Reading a nanobody interface through its replacements

The target is a Cys-rich protein from a Leptospiraceae bacterium, possibly a single domain of it: MKVSHKAPIRISLFWIWLLTGILSLSCETFRENPELGPCKRGCVEEQNICMLQATSSAEIDLCKESLAKCILRCEREFP

The starting nanobody, numbered sequentially along its chain: QVQLQESGGGLVQAGGSLRLSCAASGNIDSIYAVGWYRQAPGKEREFVAAISRGGRTKYADSVKGRFTISRDNAKNTVYLQMNSLKPEDTAVYYCASNQRQYWGQGTQVTVSS

Predicted structure:
Amino acid sequence: MKVSHKAPIRISLFWIWLLTGILSLSCETFRENPELGPCKRGCVEEQNICMLQATSSAEIDLCKESLAKCILRCEREFP
Amino acid sequence: QVQLQESGGGLVQAGGSLRLSCAASGNIDSIYAVGWYRQAPGKEREFVAAISRGGRTKYADSVKGRFTISRDNAKNTVYLQMNSLKPEDTAVYYCASNQRQYWGQGTQVTVSS
Repeated sequence: MKVSHKAPIRISLFWIWLLTGILSLSCETFRENPELGPCKRGCVEEQNICMLQATSSAEIDLCKESLAKCILRCEREFP
Repeated sequence: QVQLQESGGGLVQAGGSLRLSCAASGNIDSIYAVGWYRQAPGKEREFVAAISRGGRTKYADSVKGRFTISRDNAKNTVYLQMNSLKPEDTAVYYCASNQRQYWGQGTQVTVSS
């Protein structure tokens, strides 16, 4: 009476297949729109010019508010 | 830690052109924007034009279409090309960087009628 001792191989291949499938799906879900980065960099460049002109804390706050609006516009246009 | 030096000012007839230069030295990696300002006698200093490190530009309404700001990153120099000059453009022109933390000494531009 002999019992097979090679059961672990089937379980190992199942987990390998499952892990490879999960990793493939995860990579695809994190891909960003390639135009989003350039759009946001343009927003920062606009703020740098705004900050050059600002003379008061109120004007600095307006520059920061304008940056926030610009970033939201980028995210709307290039989701 | 940043030094700015303007050059290229002078006397020109109305309708003429000049090109100003703003050369930067010192800790130039800290510069994220450069602007041109001008001050006429008895008046407050006013914004003329600005350029960011990435090449974004802004102009005062009074100079749009006549002045062009540009930069040469290899020379660490910002230029102001001034065309169709008017007597009201007469002023000392200054360059400044960042939140106007660093200033040049100025260059005189005089436009005769």

All structures and binding outcomes here are computed predictions, and none has been checked by experiment.

Round 1. What does G54→N, in the binder's CDR2, do to the starting design?

Result: The replacement is predicted to diminish binding. The backbone of G54 hydrogen-bonds to target E45, whereas the asparagine variant cannot be placed reliably on the target. Glycine permits backbone angles that other residues resist, and this loop may need them to reach E45.

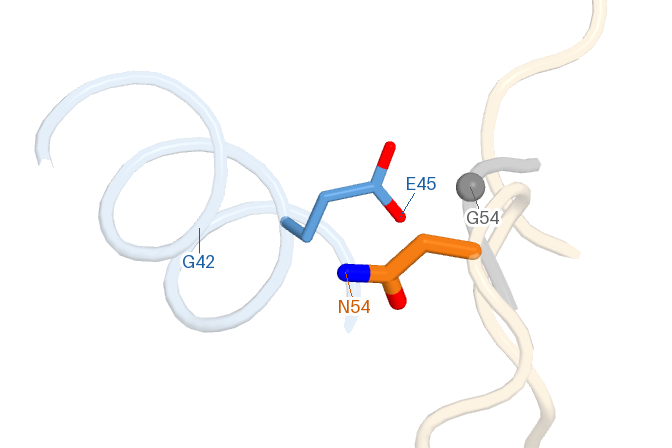
G54→N near target G42 and E45, with the old side chain in gray, the new one in orange and target residues in blue. Dashes in these pictures mark polar contacts in a single prediction; a bond that most other predictions lack is treated as absent in the text.

Round 2. How does T57→S, also in the binder's CDR2, compare with the starting design, still the current lead?

Result: Predicted binding is essentially unchanged, and the replacement is not kept. Threonine and serine both just graze target I49, so the lost methyl group probably contributes little.

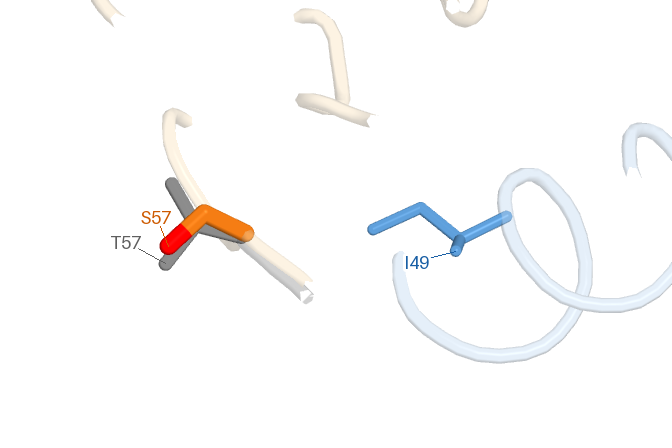
T57→S beside target I49.

Round 3. What follows from G35→I in the binder's CDR1?

Result: This is computed to be strongly unfavorable. G35 lies at the edge of contact with target L52, and with isoleucine the binding arrangement becomes uncertain. Although isoleucine suits leucine chemically, the absence of a side chain here may be what leaves room for L52.

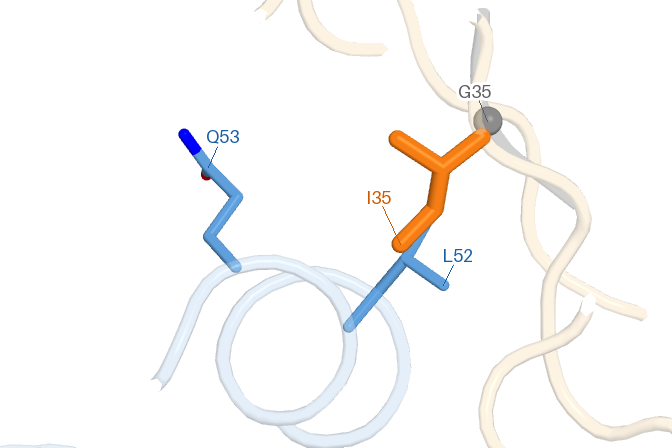
G35→I laid onto the earlier design's pose, with target L52 and Q53.

Round 4. How does the binder respond to A33→T in CDR1?

Result: The replacement is predicted to diminish binding sharply. The methyl group of A33 rests against N48 and L52 on the target's helix, while the threonine variant yields no trustworthy complex. The fit seems too close for even a small branched side chain.

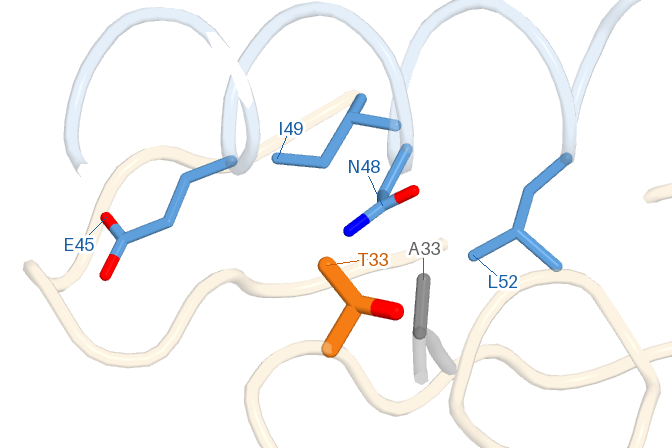
A33→T among target E45, N48, I49 and L52.

Round 5. What is the effect of Q99→K in the binder's CDR3?

Result: The computed outcome is neutral, so the current lead stays. Lysine lies against target M51 just as glutamine does. Both offer a flexible run of methylene groups, which suggests that the polar tip matters little to this contact.

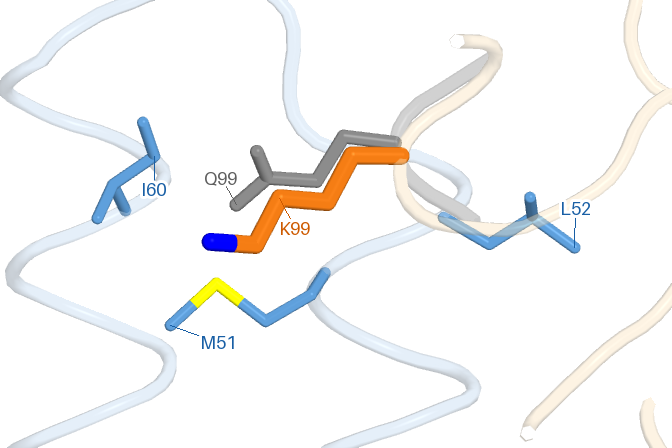
Q99→K with target M51, L52 and I60.

Round 6. What happens with S97→W in the binder's CDR3?

Result: The change is computed to be unfavorable. S97 only brushes target L52, and the tryptophan variant has no dependable placement. A light contact need not mean free space, and the large indole ring may have nowhere to go.

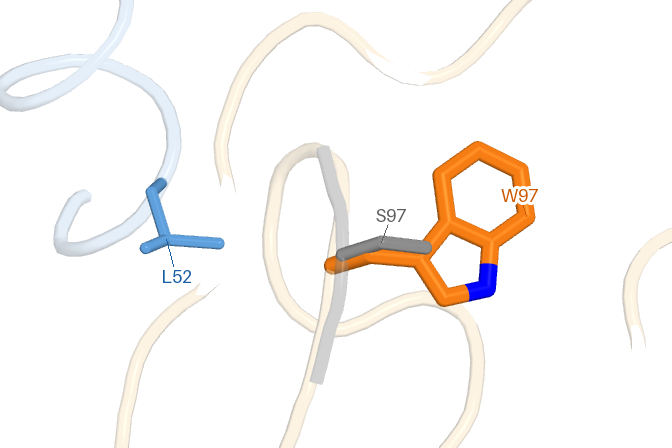
S97→W near target L52.

Round 7. How does A33→H in the binder's CDR1 fare?

Result: Histidine is predicted to diminish binding greatly. Alanine's close fit with target N48 and L52 gives way to an unresolved binding mode. Histidine and threonine differ in shape, but both are larger and more polar than alanine, and either property could be the obstacle.

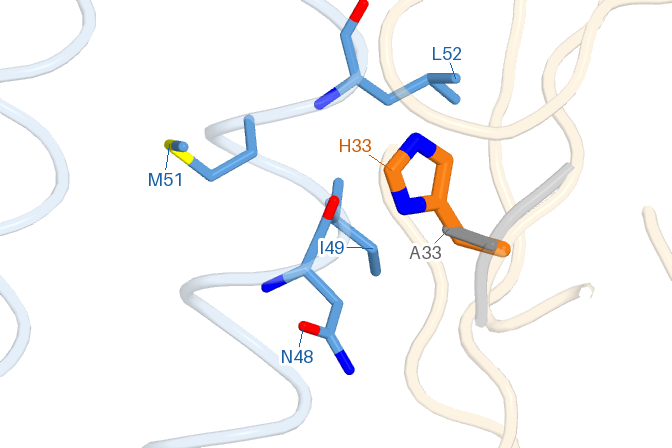
A33→H laid onto the earlier design's pose, with target N48, I49, M51 and L52.

Round 8. What does S52→K do in the binder's CDR2?

Result: It is computed to be highly unfavorable. Binder S52 hydrogen-bonds to target E45 and nestles against E45 and I49, but the lysine variant has no reliable docked position. A positive charge might seem to suit the glutamate, yet the site apparently calls for a short hydrogen-bond donor.

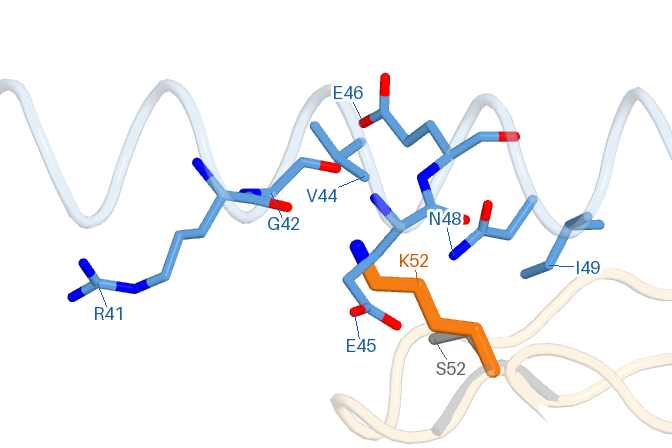
S52→K laid onto the earlier design's pose, with target residues including E45, E46 and I49.

Round 9. What comes of N98→Y in the binder's CDR3?

Result: Tyrosine here is predicted to diminish binding. N98 makes only glancing contact with target L52, and the variant's position on the target is uncertain. The ring may crowd the interface or reshape the loop, but the contacts do not settle which.

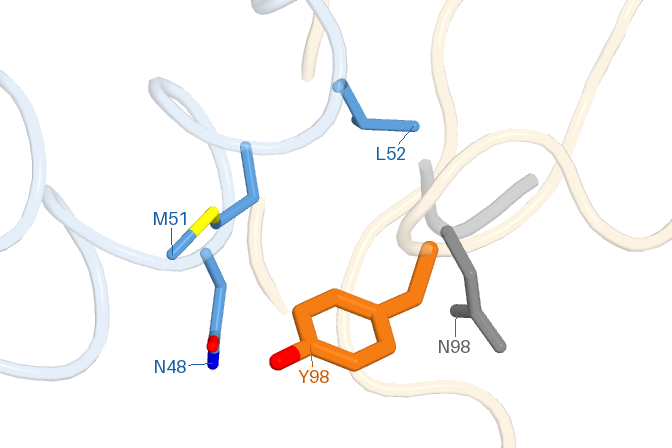
N98→Y with target N48, M51 and L52.

Round 10. How does the binder fare with A33→F and G35→N in CDR1 together with K58→R in CDR2?

Result: The combination is computed to be strongly unfavorable. In the current lead, A33 meets target N48 and L52, G35 skims L52, and K58 lies along I49 and Q53, hydrogen-bonding to the latter. The variant gives no credible complex. Crowding at binder positions 33 and 35 would fit earlier rounds, but no single replacement can be blamed.

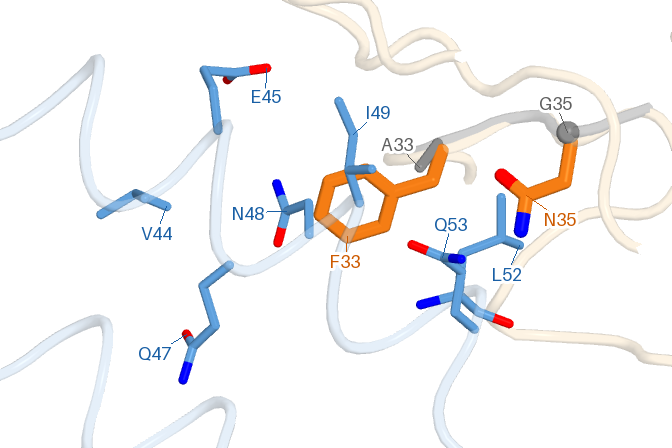
A33→F and G35→N laid onto the earlier design's pose, with target residues including N48, I49, L52 and Q53.

Round 11. What about G35→L alone in the binder's CDR1?

Result: This is predicted to diminish binding severely. Glycine's faint contact with target L52 is exchanged for an uncertain arrangement. Leucine branches farther from the backbone than isoleucine and fares similarly, pointing to bulk itself as the likely problem.

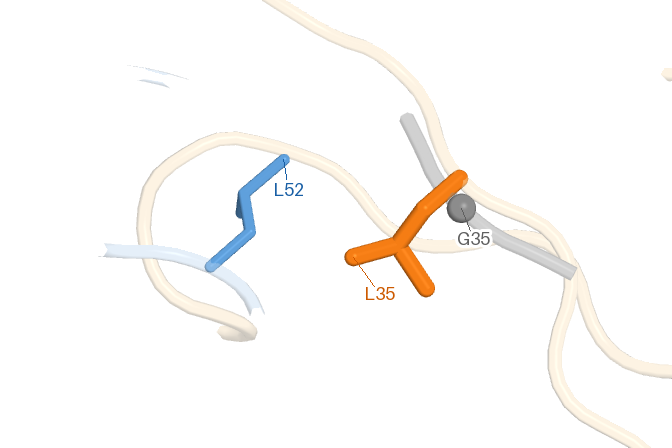
G35→L near target L52.

Round 12. How does T57→L in the binder's CDR2 compare?

Result: Predicted binding stays about level, and the current lead keeps threonine. Leucine, like threonine and serine, makes only marginal contact with target I49. The side chain probably points mostly away from the interface.

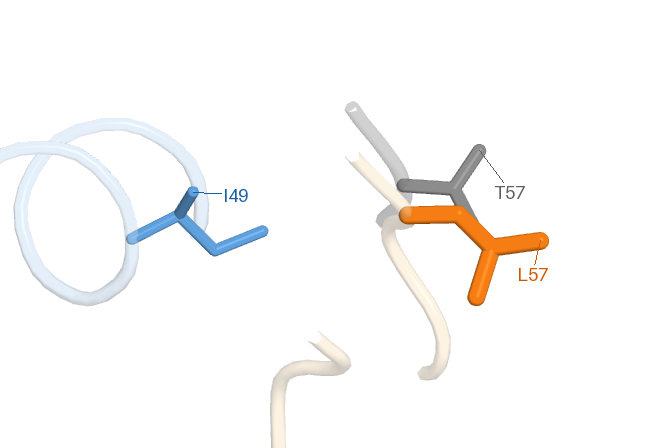
T57→L beside target I49.

Round 13. What is the effect of S52→Y in the binder's CDR2?

Result: Tyrosine is computed to be very unfavorable. Serine hydrogen-bonds to target E45 and fits against I49, while the variant cannot be positioned with confidence. Tyrosine retains a hydroxyl but holds it much farther out, so, like lysine, it is probably too long.

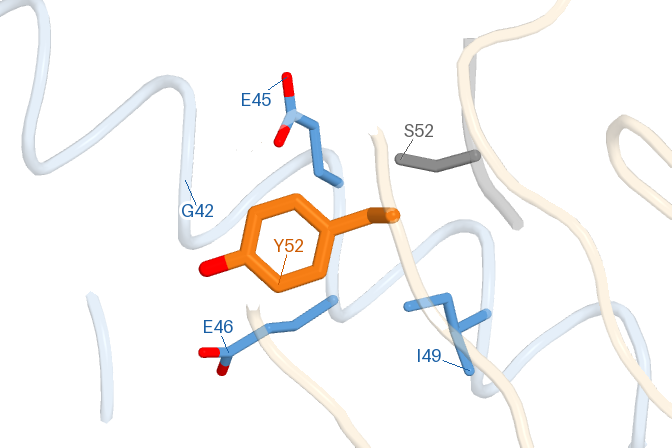
S52→Y with target G42, E45, E46 and I49.

Round 14. What does R100→K do in the binder's CDR3?

Result: The replacement is predicted to boost binding, and this variant becomes the current lead. Arginine touches target L52 and T55 and hydrogen-bonds to the backbones of L52 and A54. Lysine keeps the side-on contact with L52 and the bond to A54 but gives up the rest, while binder A50 gains contact with target L52. The slimmer side chain may let the binder settle more closely where the target's helix runs into a loop.

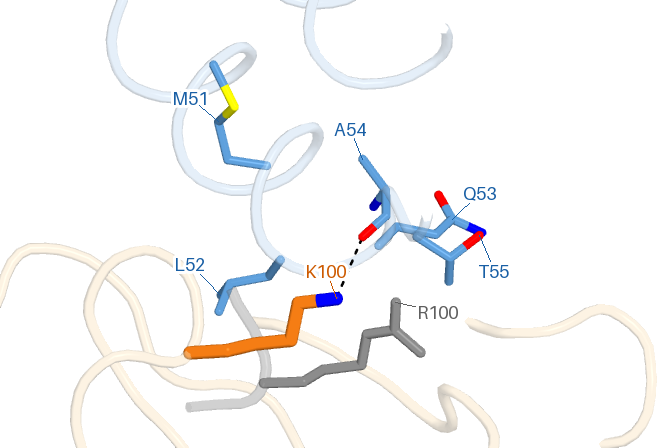
R100→K with target M51, L52, Q53, A54 and T55.

Round 15. With K100 in place, what follows from the binder replacements D29→F in CDR1, R56→I in CDR2 and Q99→A in CDR3?

Result: Together they are computed to be favorable, and all three enter the current lead. Position 29 has no consistent target contact before or after. R56 touches target G42, E45 and E46 and forms a salt bridge with E46, whereas isoleucine keeps only the contacts with the two glutamates, without the charge pairing. A99 still meets target M51. The salt bridge appears dispensable in this setting, but the contacts do not explain the gain, and no one replacement can take the credit.

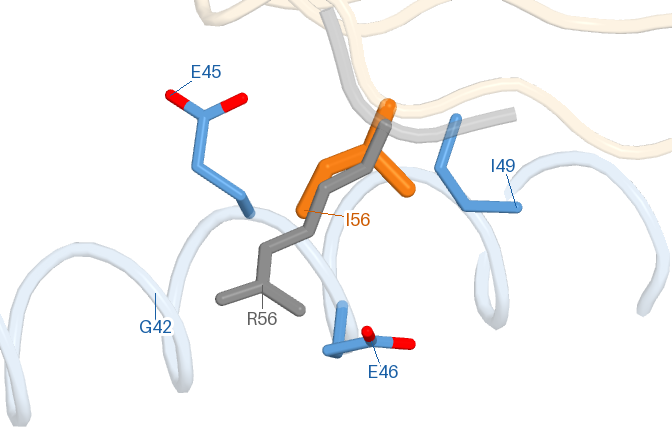
R56→I with target G42, E45, E46 and I49.

Round 16. How does A96→W in the binder's CDR3 affect the current lead?

Result: It is predicted to diminish binding drastically. A96, at the base of the loop, scarcely reaches target L52, and the tryptophan variant has no well-defined binding mode. The ring may obstruct L52 or disturb the nanobody's own packing.

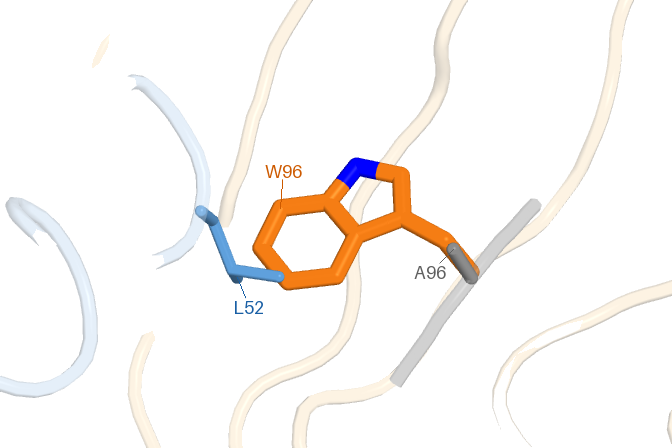
A96→W laid onto the earlier design's pose, with target L52.

Round 17. What happens with V34→P in the binder's CDR1?

Result: Proline is computed to be highly unfavorable. V34 has only slight contact with target L52, and the variant cannot be placed dependably. Proline lacks a backbone NH and restricts the chain, so it could distort the stretch that carries A33 and G35.

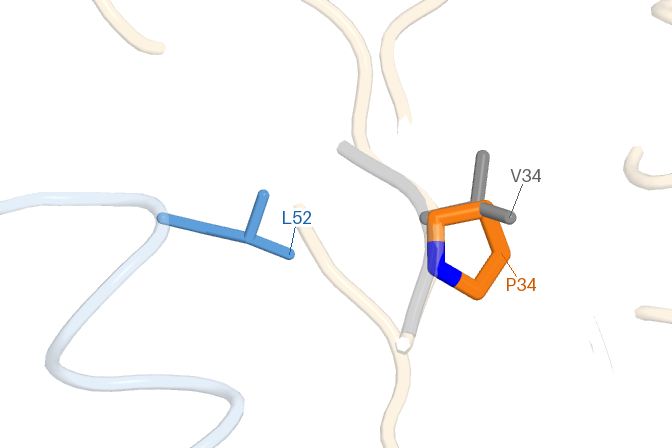
V34→P laid onto the earlier design's pose, with target L52.

Round 18. What does Y32→D do in the binder's CDR1?

Result: Aspartate is predicted to boost binding and joins the current lead. It touches target N48, as tyrosine does. Elsewhere, binder A33 loses contact with target L52, and binder I56 with target E45. A short polar group may suit the asparagine's amide, but no new hydrogen bond appears, and the contacts leave the gain unexplained.

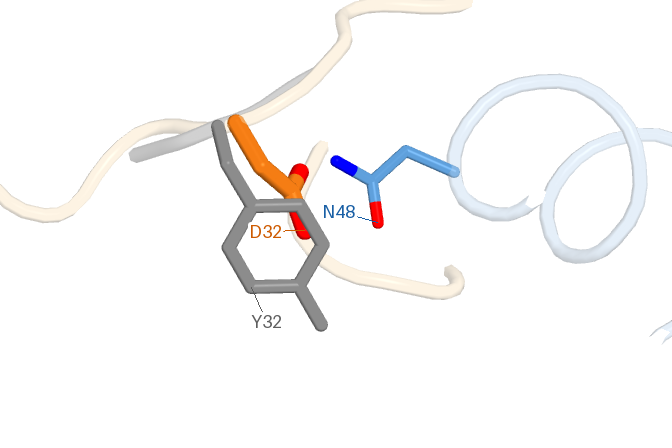
Y32→D beside target N48.

Round 19. How does S52→Y in the binder's CDR2 fare in this updated background?

Result: It is again computed to be strongly unfavorable. Serine's bond to target E45 and contact with I49 give way to an unreliable arrangement. The intervening replacements do not seem to have made room for a ring.

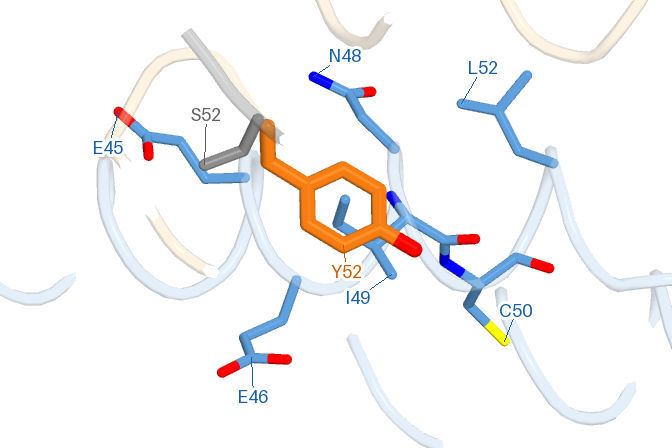
S52→Y laid onto the earlier design's pose, with target residues including E45, E46, N48 and I49.

The best design overall is the one from round 18, carrying D29→F, Y32→D, R56→I, Q99→A and R100→K. Its predicted binding is far better than that of the start, though the modelled interface is only moderately confident.

Its sequence is: QVQLQESGGGLVQAGGSLRLSCAASGNIFSIDAVGWYRQAPGKEREFVAAISRGGITKYADSVKGRFTISRDNAKNTVYLQMNSLKPEDTAVYYCASNAKQYWGQGTQVTVSS

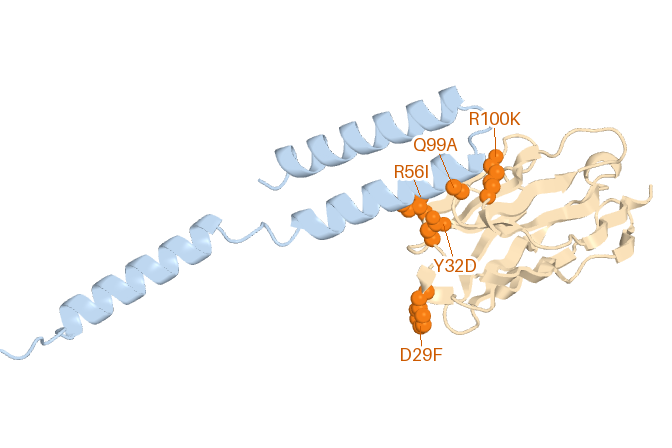
The whole final complex, with the target in pale blue, the binder in pale orange and side chains that differ from the start as orange spheres.

The predictions favor a binder that fits closely along the target's helix from E45 to Q53. At one end, binder S52 supplies a short hydroxyl for target E45 and rests on I49, while the backbone of G54 also bonds to E45. In the middle, binder A33 and a short, acidic D32 meet target N48. At the other end, the binder's framework Y37 bonds to the backbone of target L52, F47 touches Q53, and K58 spans I49 and Q53, though none of these three is tested alone. Lysine is favored over arginine at binder position 100, lying against target L52 and bonding to the backbone of A54.

Other binder positions appear more permissive. Position 57 accepts serine, threonine or leucine, position 99 reaches target M51 with long or short side chains, and I56 sits against target E46 without a salt bridge. The predictions argue against enlarging binder A33, G35, S52 or G54, putting proline at 34, or placing aromatic rings at 96 to 98. Around target L52 especially, they favor leaving room over adding bulk.